# Editing a nanobody against archease

The target was archease from Chloroflexota.

Target sequence: MIIHSDCSPLKGQFVLYTRDVMQPAFEEIEHTADWALRVRGDSLTDLFRNAAFGMLSLLGIESVPGNSESRYFELKAEDTETLLVSWLEELLFPLEVENAAVVDFQVEVLEKAQLKATIKLKKIASIKKEIKAVTFNELDIRTVESGYETIIVFDV

Starting nanobody, numbered sequentially along the chain: QVQLVESGGGVVQTGDSLMLSCTVSGHTFSKSDMGWFRQTPRKQREFVAAISNNGYKTIYGNSVKGRFTVSRDNAKNMVYLRMNSLKPEDTAVYFCAVDIGGRRVSIKPEDYDYWGQGTQVTVSS

A model of the two together, with the target as the first chain:
């Protein structure tokens, strides 16, 4: 197997490729009233990371220059889908409460629907789009040939 | 009447482990977020760890992440702080605190409604 570390942006995202299949880590898909992403990952950690990148790219955030604040937290949930929603909501929460945005993060998804994460926050200068909630609509994390895939629908 | 009572403090050596307990009475514990804070004589109260009412979210201060674990037992109205790999810098009075009706786990002392009396932890070289 040839491992290709080339980062090729697709709609403001980084994409990893294998030699057999070329699919983006996330992509916006058509939806009637809300925004939706199709998200892929080689592992659950990759899926959660790519979901966060996709969601943050939709927001169109510009931050104020300066120091960032780091926060470390752990989450658990009843199942992986609920954990994914909780993960993304933790990234949205600072926008609502603190006028701050996540500008960088690390996440590790663990067994039994748990994760560990560190986020870095900066005050925002502007935001182009608003997400009201992460929904469970069409949310079904499926095993596919190259890892995991799901659709995520956002309420806007 | 809400009361919080910490226990488990003491004198230990560098590298030791210790578990603190906090018993909460006088309200519906299972609907409250819980926090642990610590204080030395010359410093402001420092955030240590917090846990949501159902135990699903835990937050840790940067100085203790990877070494300390917060947990709770809602059937016993208790919250715990397990402290591993203790250092002299961990020497402090440790307080538990409750945020009644908390909706988001907080790192800020002013968001907590009631506090325990504190328990001393002393870590020798």
């Amino acid at each position: 197997m040839i491992i290709h570390s080339d980062c090729s942006p697709l709609k403001g995202q980084f994409v990893l490729y294998t030699r057999d299949v070329m699919q983006p880590a996330f992509e916006e898909i058509e939806h009637t009233a809300d925004w939706a992403l199709r998200v892929r990952g080689d592992s659950l950690t990759d899926l959660f990371r790519n979901a966060a990148f996709g969601m943050l790219s939709l927001l169109g955030i510009e931050s104020v220059p300066g120091n960032s604040e780091s926060r470390y937290f752990e989450l658990k949930a009843e199942d992986t889908e609920t954990l994914l929603v909780s993960w993304l909501e933790e990234l949205l929460f600072p926008l609502e409460v603190e006028n701050a945005a996540v500008v960088d993060f690390q996440v590790e998804v663990l067994e039994k629907a748990q994760l560990k994460a560190t986020i870095k926050l900066k005050k925002i200068a502007s935001i182009k789009k608003e997400i009201k909630a992460v929904t469970f609509n069409e949310l079904d994390i499926r095993t596919v040939e190259s890892g995991y895939e799901t659709i995520i629908v956002f309420d806007v | 009447q809400v009361q919080l009572v910490e226990s488990g403090g003491g004198v230990v050596q560098t590298g030791d482990s210790l578990m603190l307990s906090c018993t909460v009475s006088g309200h519906t514990f299972s609907k409250s977020d819980m926090g642990w804070f610590r204080q030395t004589p010359r410093k402001q109260r420092e955030f240590v760890a917090a846990i949501s009412n159902n135990g699903y979210k835990t937050i840790y201060g940067n100085s203790v992440k990877g070494r300390f674990t917060v947990s709770r037992d809602n059937a016993k109205n208790m919250v715990y702080l397990r402290m591993n790999s203790l250092k002299p810098e961990d020497t402090a009075v440790y307080f538990c605190a409750v945020d009644i009706g908390g909706r988001r786990v907080s790192i800020k002392p002013e968001d907590y409604d009631y506090w325990g009396q504190g328990t001393q932890v002393t870590v020798s070289s």

All structures and effects on binding described here are computed predictions, plausible but never measured.

## Binder CDR2 near target Lys76

Candidate 1 introduced Y56L, which was predicted to weaken contact with the target greatly. Binder Tyr56 had formed a backbone hydrogen bond with target strand residue Lys76, rested against Lys76 and Ala77, and hydrogen-bonded to Glu78 in the adjoining target loop. Leucine lacks both ring and hydroxyl, but no reliable pose emerged to show which loss mattered.

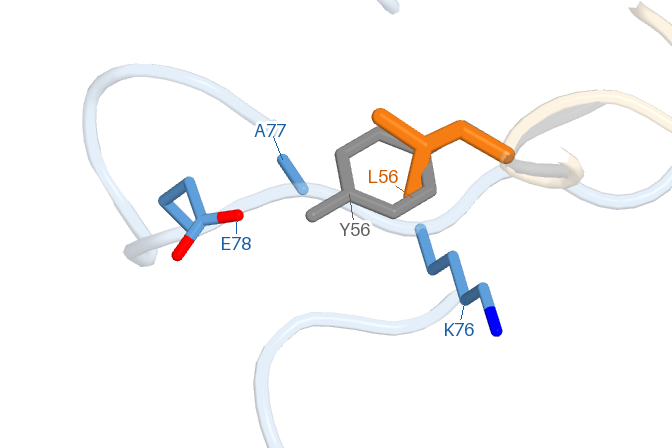
Y56L laid onto the earlier design's pose, with the old side chain in gray, the new one in orange, and target Lys76, Ala77 and Glu78 in blue. Dashes in these pictures mark polar contacts in a single prediction; the text goes by what most predictions agree on, which may be fewer bonds.

Carrying G55R, the complex of candidate 2 appeared far less stable in the model than the running best, still the starting design. Binder Gly55 had only grazed target Lys76, and the arginine variant could not be placed with confidence. A long side chain may fit poorly in this part of the loop.

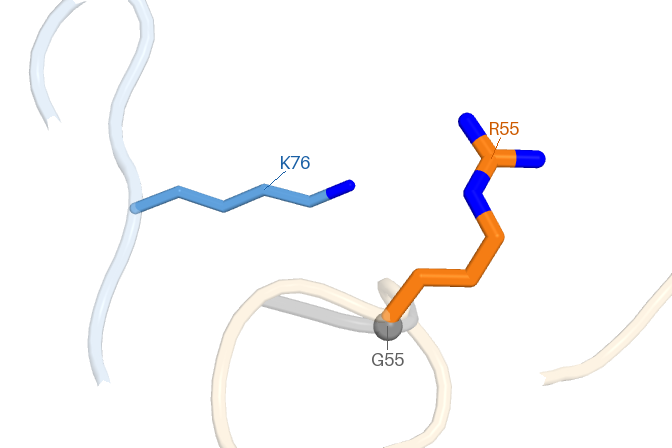
G55R laid onto the earlier design's pose, beside target Lys76.

In the model, Y56H left candidate 3 much worse at binding the target. Histidine retains a ring but is shorter than tyrosine, so it may not have reached target Glu78. The pose was too uncertain to check this.

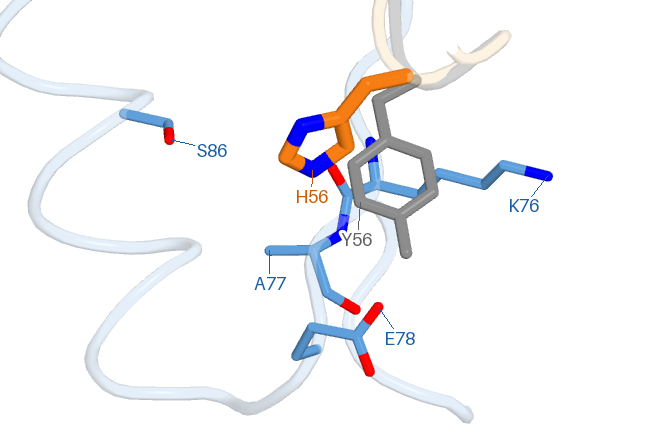
Y56H laid onto the earlier design's pose, with target Lys76, Ala77, Glu78 and Ser86.

When G55T was applied in candidate 4, binding was expected to weaken sharply, and again no dependable pose emerged. Since small, neutral threonine fared as poorly as arginine, the loop may need glycine's backbone freedom or its lack of bulk.

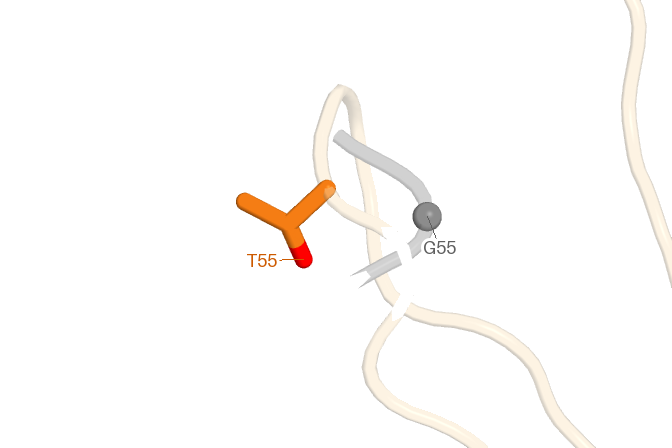
G55T laid onto the earlier design's pose, with no target residue close enough to draw.

With Y56E, the modelled complex of candidate 5 looked far less stable than the running best. Glutamate would put a negative charge near target Glu78, the tyrosine's former hydrogen-bond partner. Repulsion was plausible, though the new contacts could not be established.

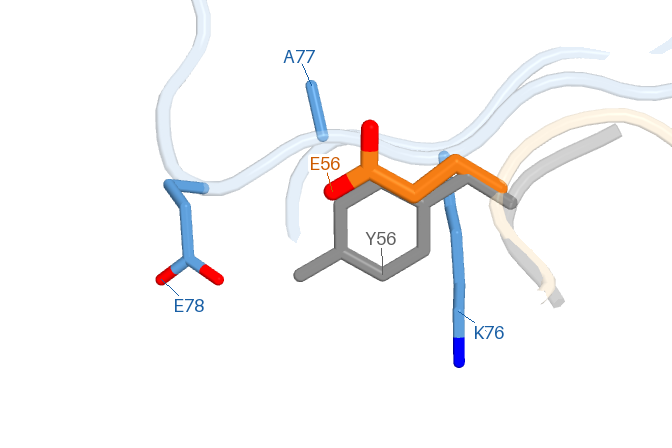
Y56E with target Lys76, Ala77 and Glu78.

## Binder CDR2 along the target strand and helix

In candidate 6, T58S left the nanobody better at binding in the model, and this became the running best. Binder Thr58 and Ser58 made the same backbone hydrogen bond with target Glu74, so the contacts did not explain the gain. Chemically, serine kept the hydroxyl and shed a methyl group.

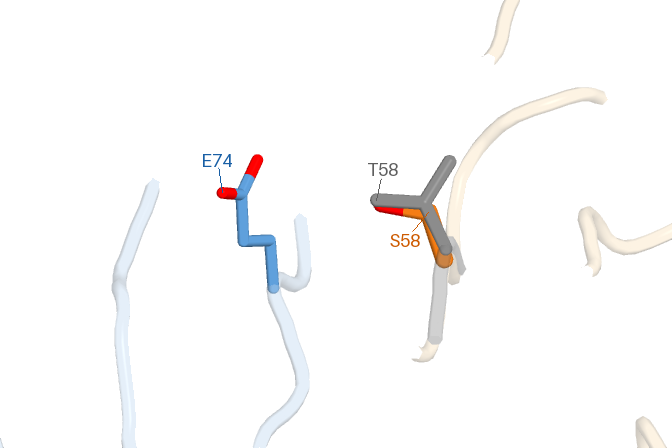
T58S beside target Glu74.

Applying S58N in candidate 7 was predicted to weaken binding greatly, so Ser58 stayed. Binder Asn58 still paired its backbone with that of target Glu74. With all three residues making this bond, the differences may have come from how well each suited the local backbone shape.

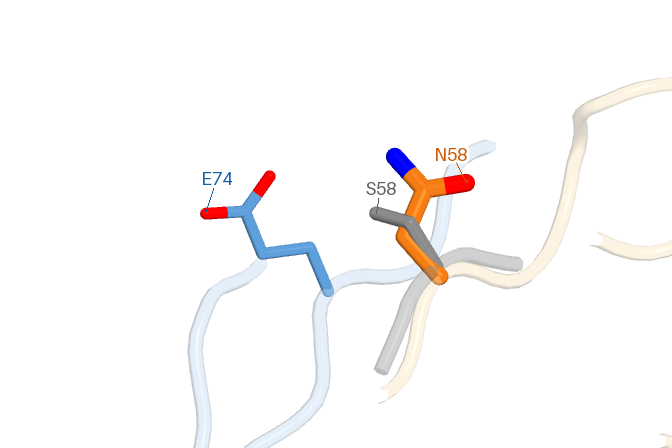
S58N beside target Glu74.

Carrying K57L, the computed complex of candidate 8 appeared more stable than the running best, and the edit was kept alongside T58S. Binder Lys57 had lain against target Leu75 and helix residue Glu90, forming a salt bridge with the latter. Leu57 gave up the bridge, kept both neighbours and added target Phe73, while binder Asn62 gained a hydrogen bond to the backbone of target Ser70. Covering the hydrophobic pair of Phe73 and Leu75 probably outweighed the lost charge pairing.

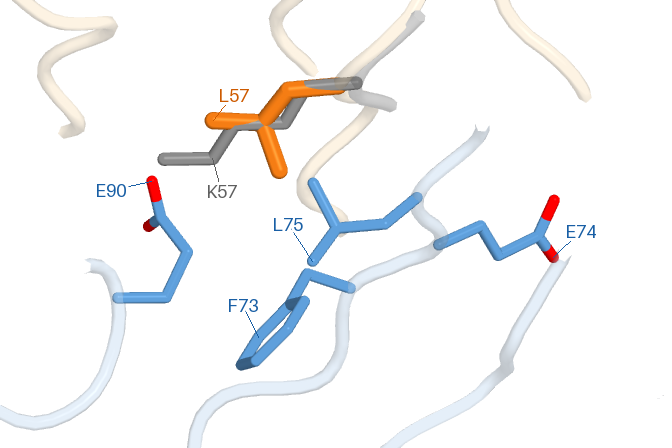
K57L with target Phe73, Glu74, Leu75 and Glu90.

## Binder CDR3 near target Phe93

In the model, R104V made candidate 9 a much poorer binder. Binder Arg104 had formed a salt bridge with target Glu90 in the starting design, but in the running best it simply lay against target Phe93 and Val97. Val104 touched only Phe93, perhaps because it was too short to reach a second partner.

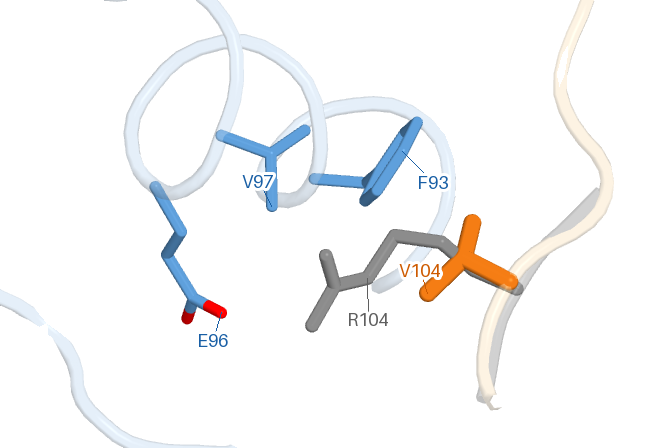
R104V with target Phe93, Glu96 and Val97.

When R104I was applied in candidate 10, predicted binding fell steeply. Binder Ile104, like valine, kept target Phe93 and lost Val97. Hydrophobic contact with Phe93 alone seemed insufficient, and Arg104 was retained.

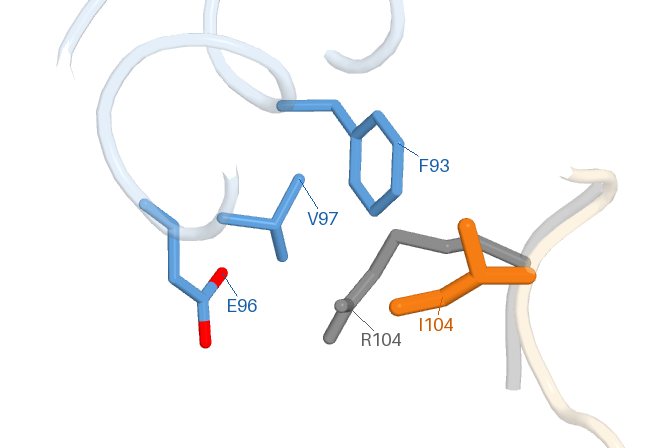
R104I with target Phe93, Glu96 and Val97.

## Binder CDR2 and CDR3 across the site

With Y56R, the modelled complex of candidate 11 appeared less stable than the running best. Binder Arg56 kept the backbone bond and packing with target Lys76, and it lay against Glu78 in a salt bridge. However, contact with target Ala77 disappeared, as did the bond from binder Asn62 to target Ser70. The new charge pair apparently did not make up for a poorer overall fit.

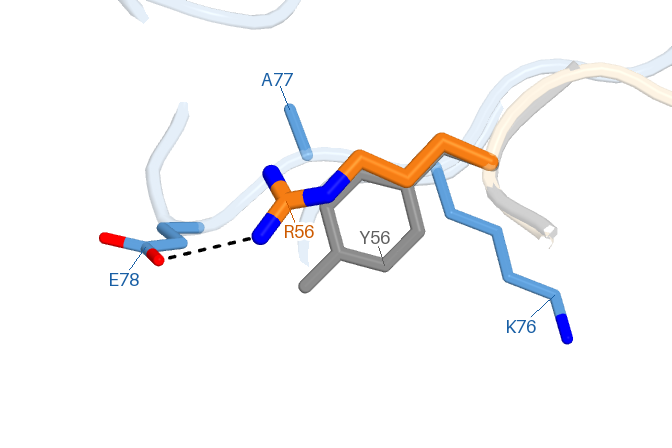
Y56R with target Lys76, Ala77 and Glu78.

L57R left candidate 12 far worse at binding, according to the model. Binder Arg57 kept target Leu75 and restored the salt bridge to Glu90, but lost Phe73. This echoed the original lysine and supported the idea that hydrophobic coverage mattered more here than complementary charge.

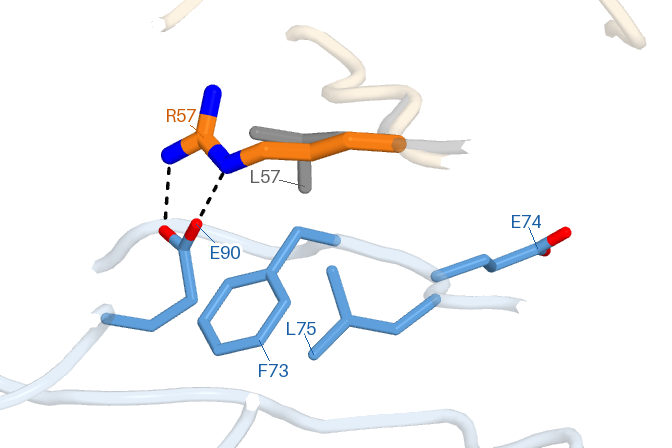
L57R with target Phe73, Glu74, Leu75 and Glu90.

Introducing R104F in candidate 13 was expected to weaken the interaction greatly. Binder Phe104 touched target Val97 but no longer Phe93, so the two rings did not pair up. A new salt bridge from binder Arg103 to target Glu96 evidently did not compensate.

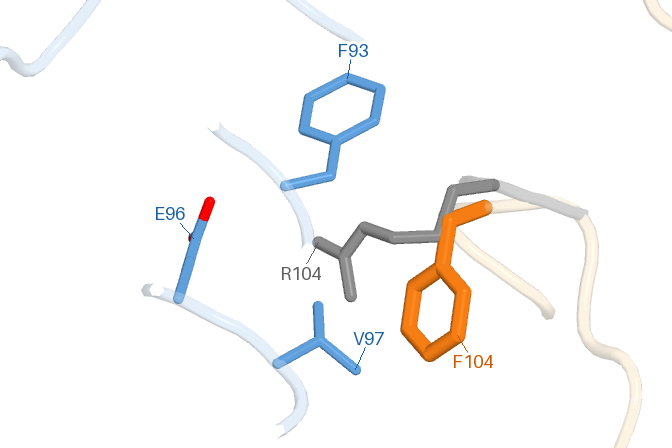
R104F with target Phe93, Glu96 and Val97.

Carrying L57F, candidate 14 formed a predicted complex about as stable as the running best. Binder Phe57 met the same target residues as leucine: Phe73, Leu75 and Glu90. The patch seemed to accept either hydrophobic shape without rewarding extra bulk, and Leu57 stayed.

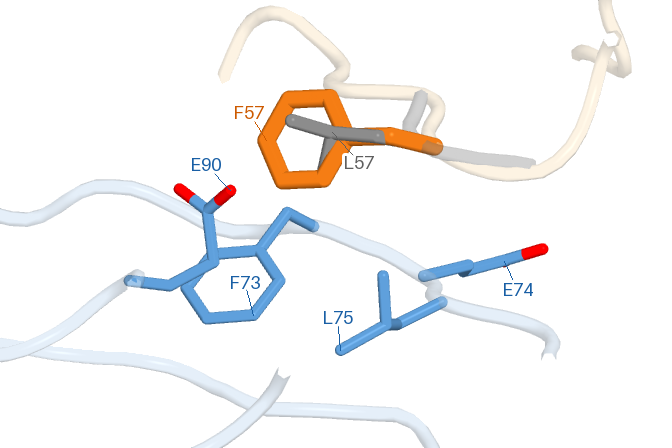
L57F with target Phe73, Glu74, Leu75 and Glu90.

In the model, Y56Q left candidate 15 about equally good at binding, so Tyr56 was retained. Binder Gln56 kept the backbone bond and packing with target Lys76 but lost Ala77 and Glu78. The hydrogen bonds from binder Asn62 to target Ser70 and from binder Lys65 to target Thr118 also vanished. The contacts did not explain this tolerance, which cautioned against blaming similar losses for the other results at position 56. Leucine, histidine and glutamate had also been tried before T58S/K57L, limiting the comparison.

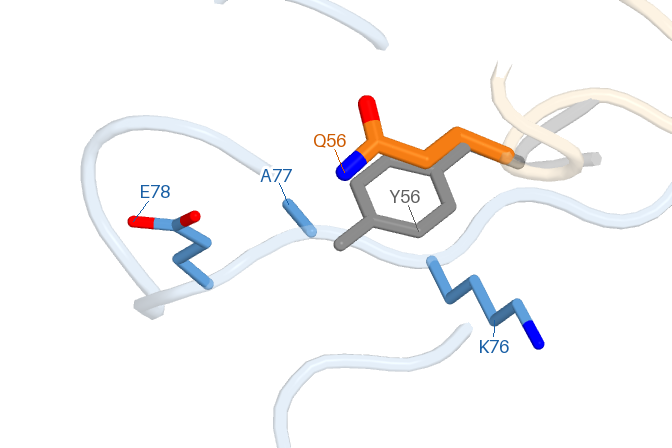
Y56Q with target Lys76, Ala77 and Glu78.

When R104H was applied in candidate 16, contact with the target was predicted to strengthen, and the edit was kept. Binder His104 gave up target Val97 but held on to Phe93, and it both packed against and hydrogen-bonded to Glu90. Its compact polar ring probably suited this helix face, where an aromatic residue sits beside an acidic one. The side chains of valine, isoleucine and phenylalanine could not have supplied that bond.

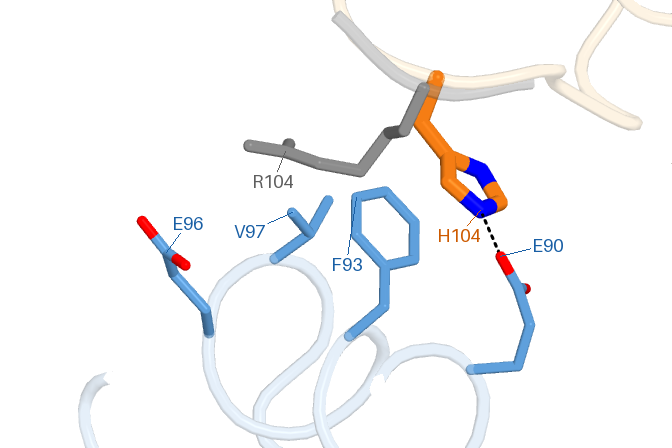
R104H with target Glu90, Phe93, Glu96 and Val97.

## The whole interface

The best design overall was candidate 16, carrying K57L/T58S/R104H. It was predicted to bind far better than the starting nanobody, and its interface was modelled with confidence.

Final sequence: QVQLVESGGGVVQTGDSLMLSCTVSGHTFSKSDMGWFRQTPRKQREFVAAISNNGYLSIYGNSVKGRFTVSRDNAKNMVYLRMNSLKPEDTAVYFCAVDIGGRHVSIKPEDYDYWGQGTQVTVSS

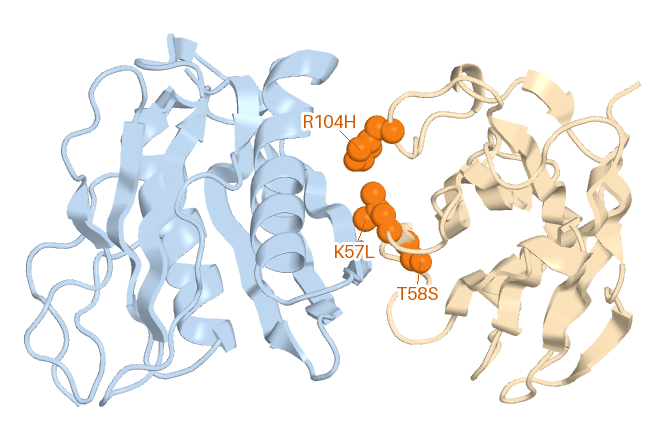
The final complex, with the target in pale blue, the binder in pale orange, and the side chains changed by K57L/T58S/R104H as orange spheres.

The predictions favored a binder that paired its backbone with the target strand, with binder Tyr56, Ser58 and Tyr60 bonding to target Lys76, Glu74 and Tyr72, respectively. Unedited binder residues supported this arrangement: Ile59 against target Phe73, Asn62 at target Ser70, Lys65 at target Tyr72 and Thr118, and Ile107 against target Arg71.

Among binder side chains, they favored leucine or phenylalanine at 57 to cover target Phe73 and Leu75, small serine at 58, and histidine at 104 to engage target Glu90 and Phe93 together. Glycine was preferred at 55 and tyrosine at 56, where glutamine was the only tolerated replacement tried. They disfavored added bulk at 55, a charge of either sign at 56, a positive charge at 57 even when it formed a salt bridge, asparagine at 58, and purely hydrophobic side chains at 104.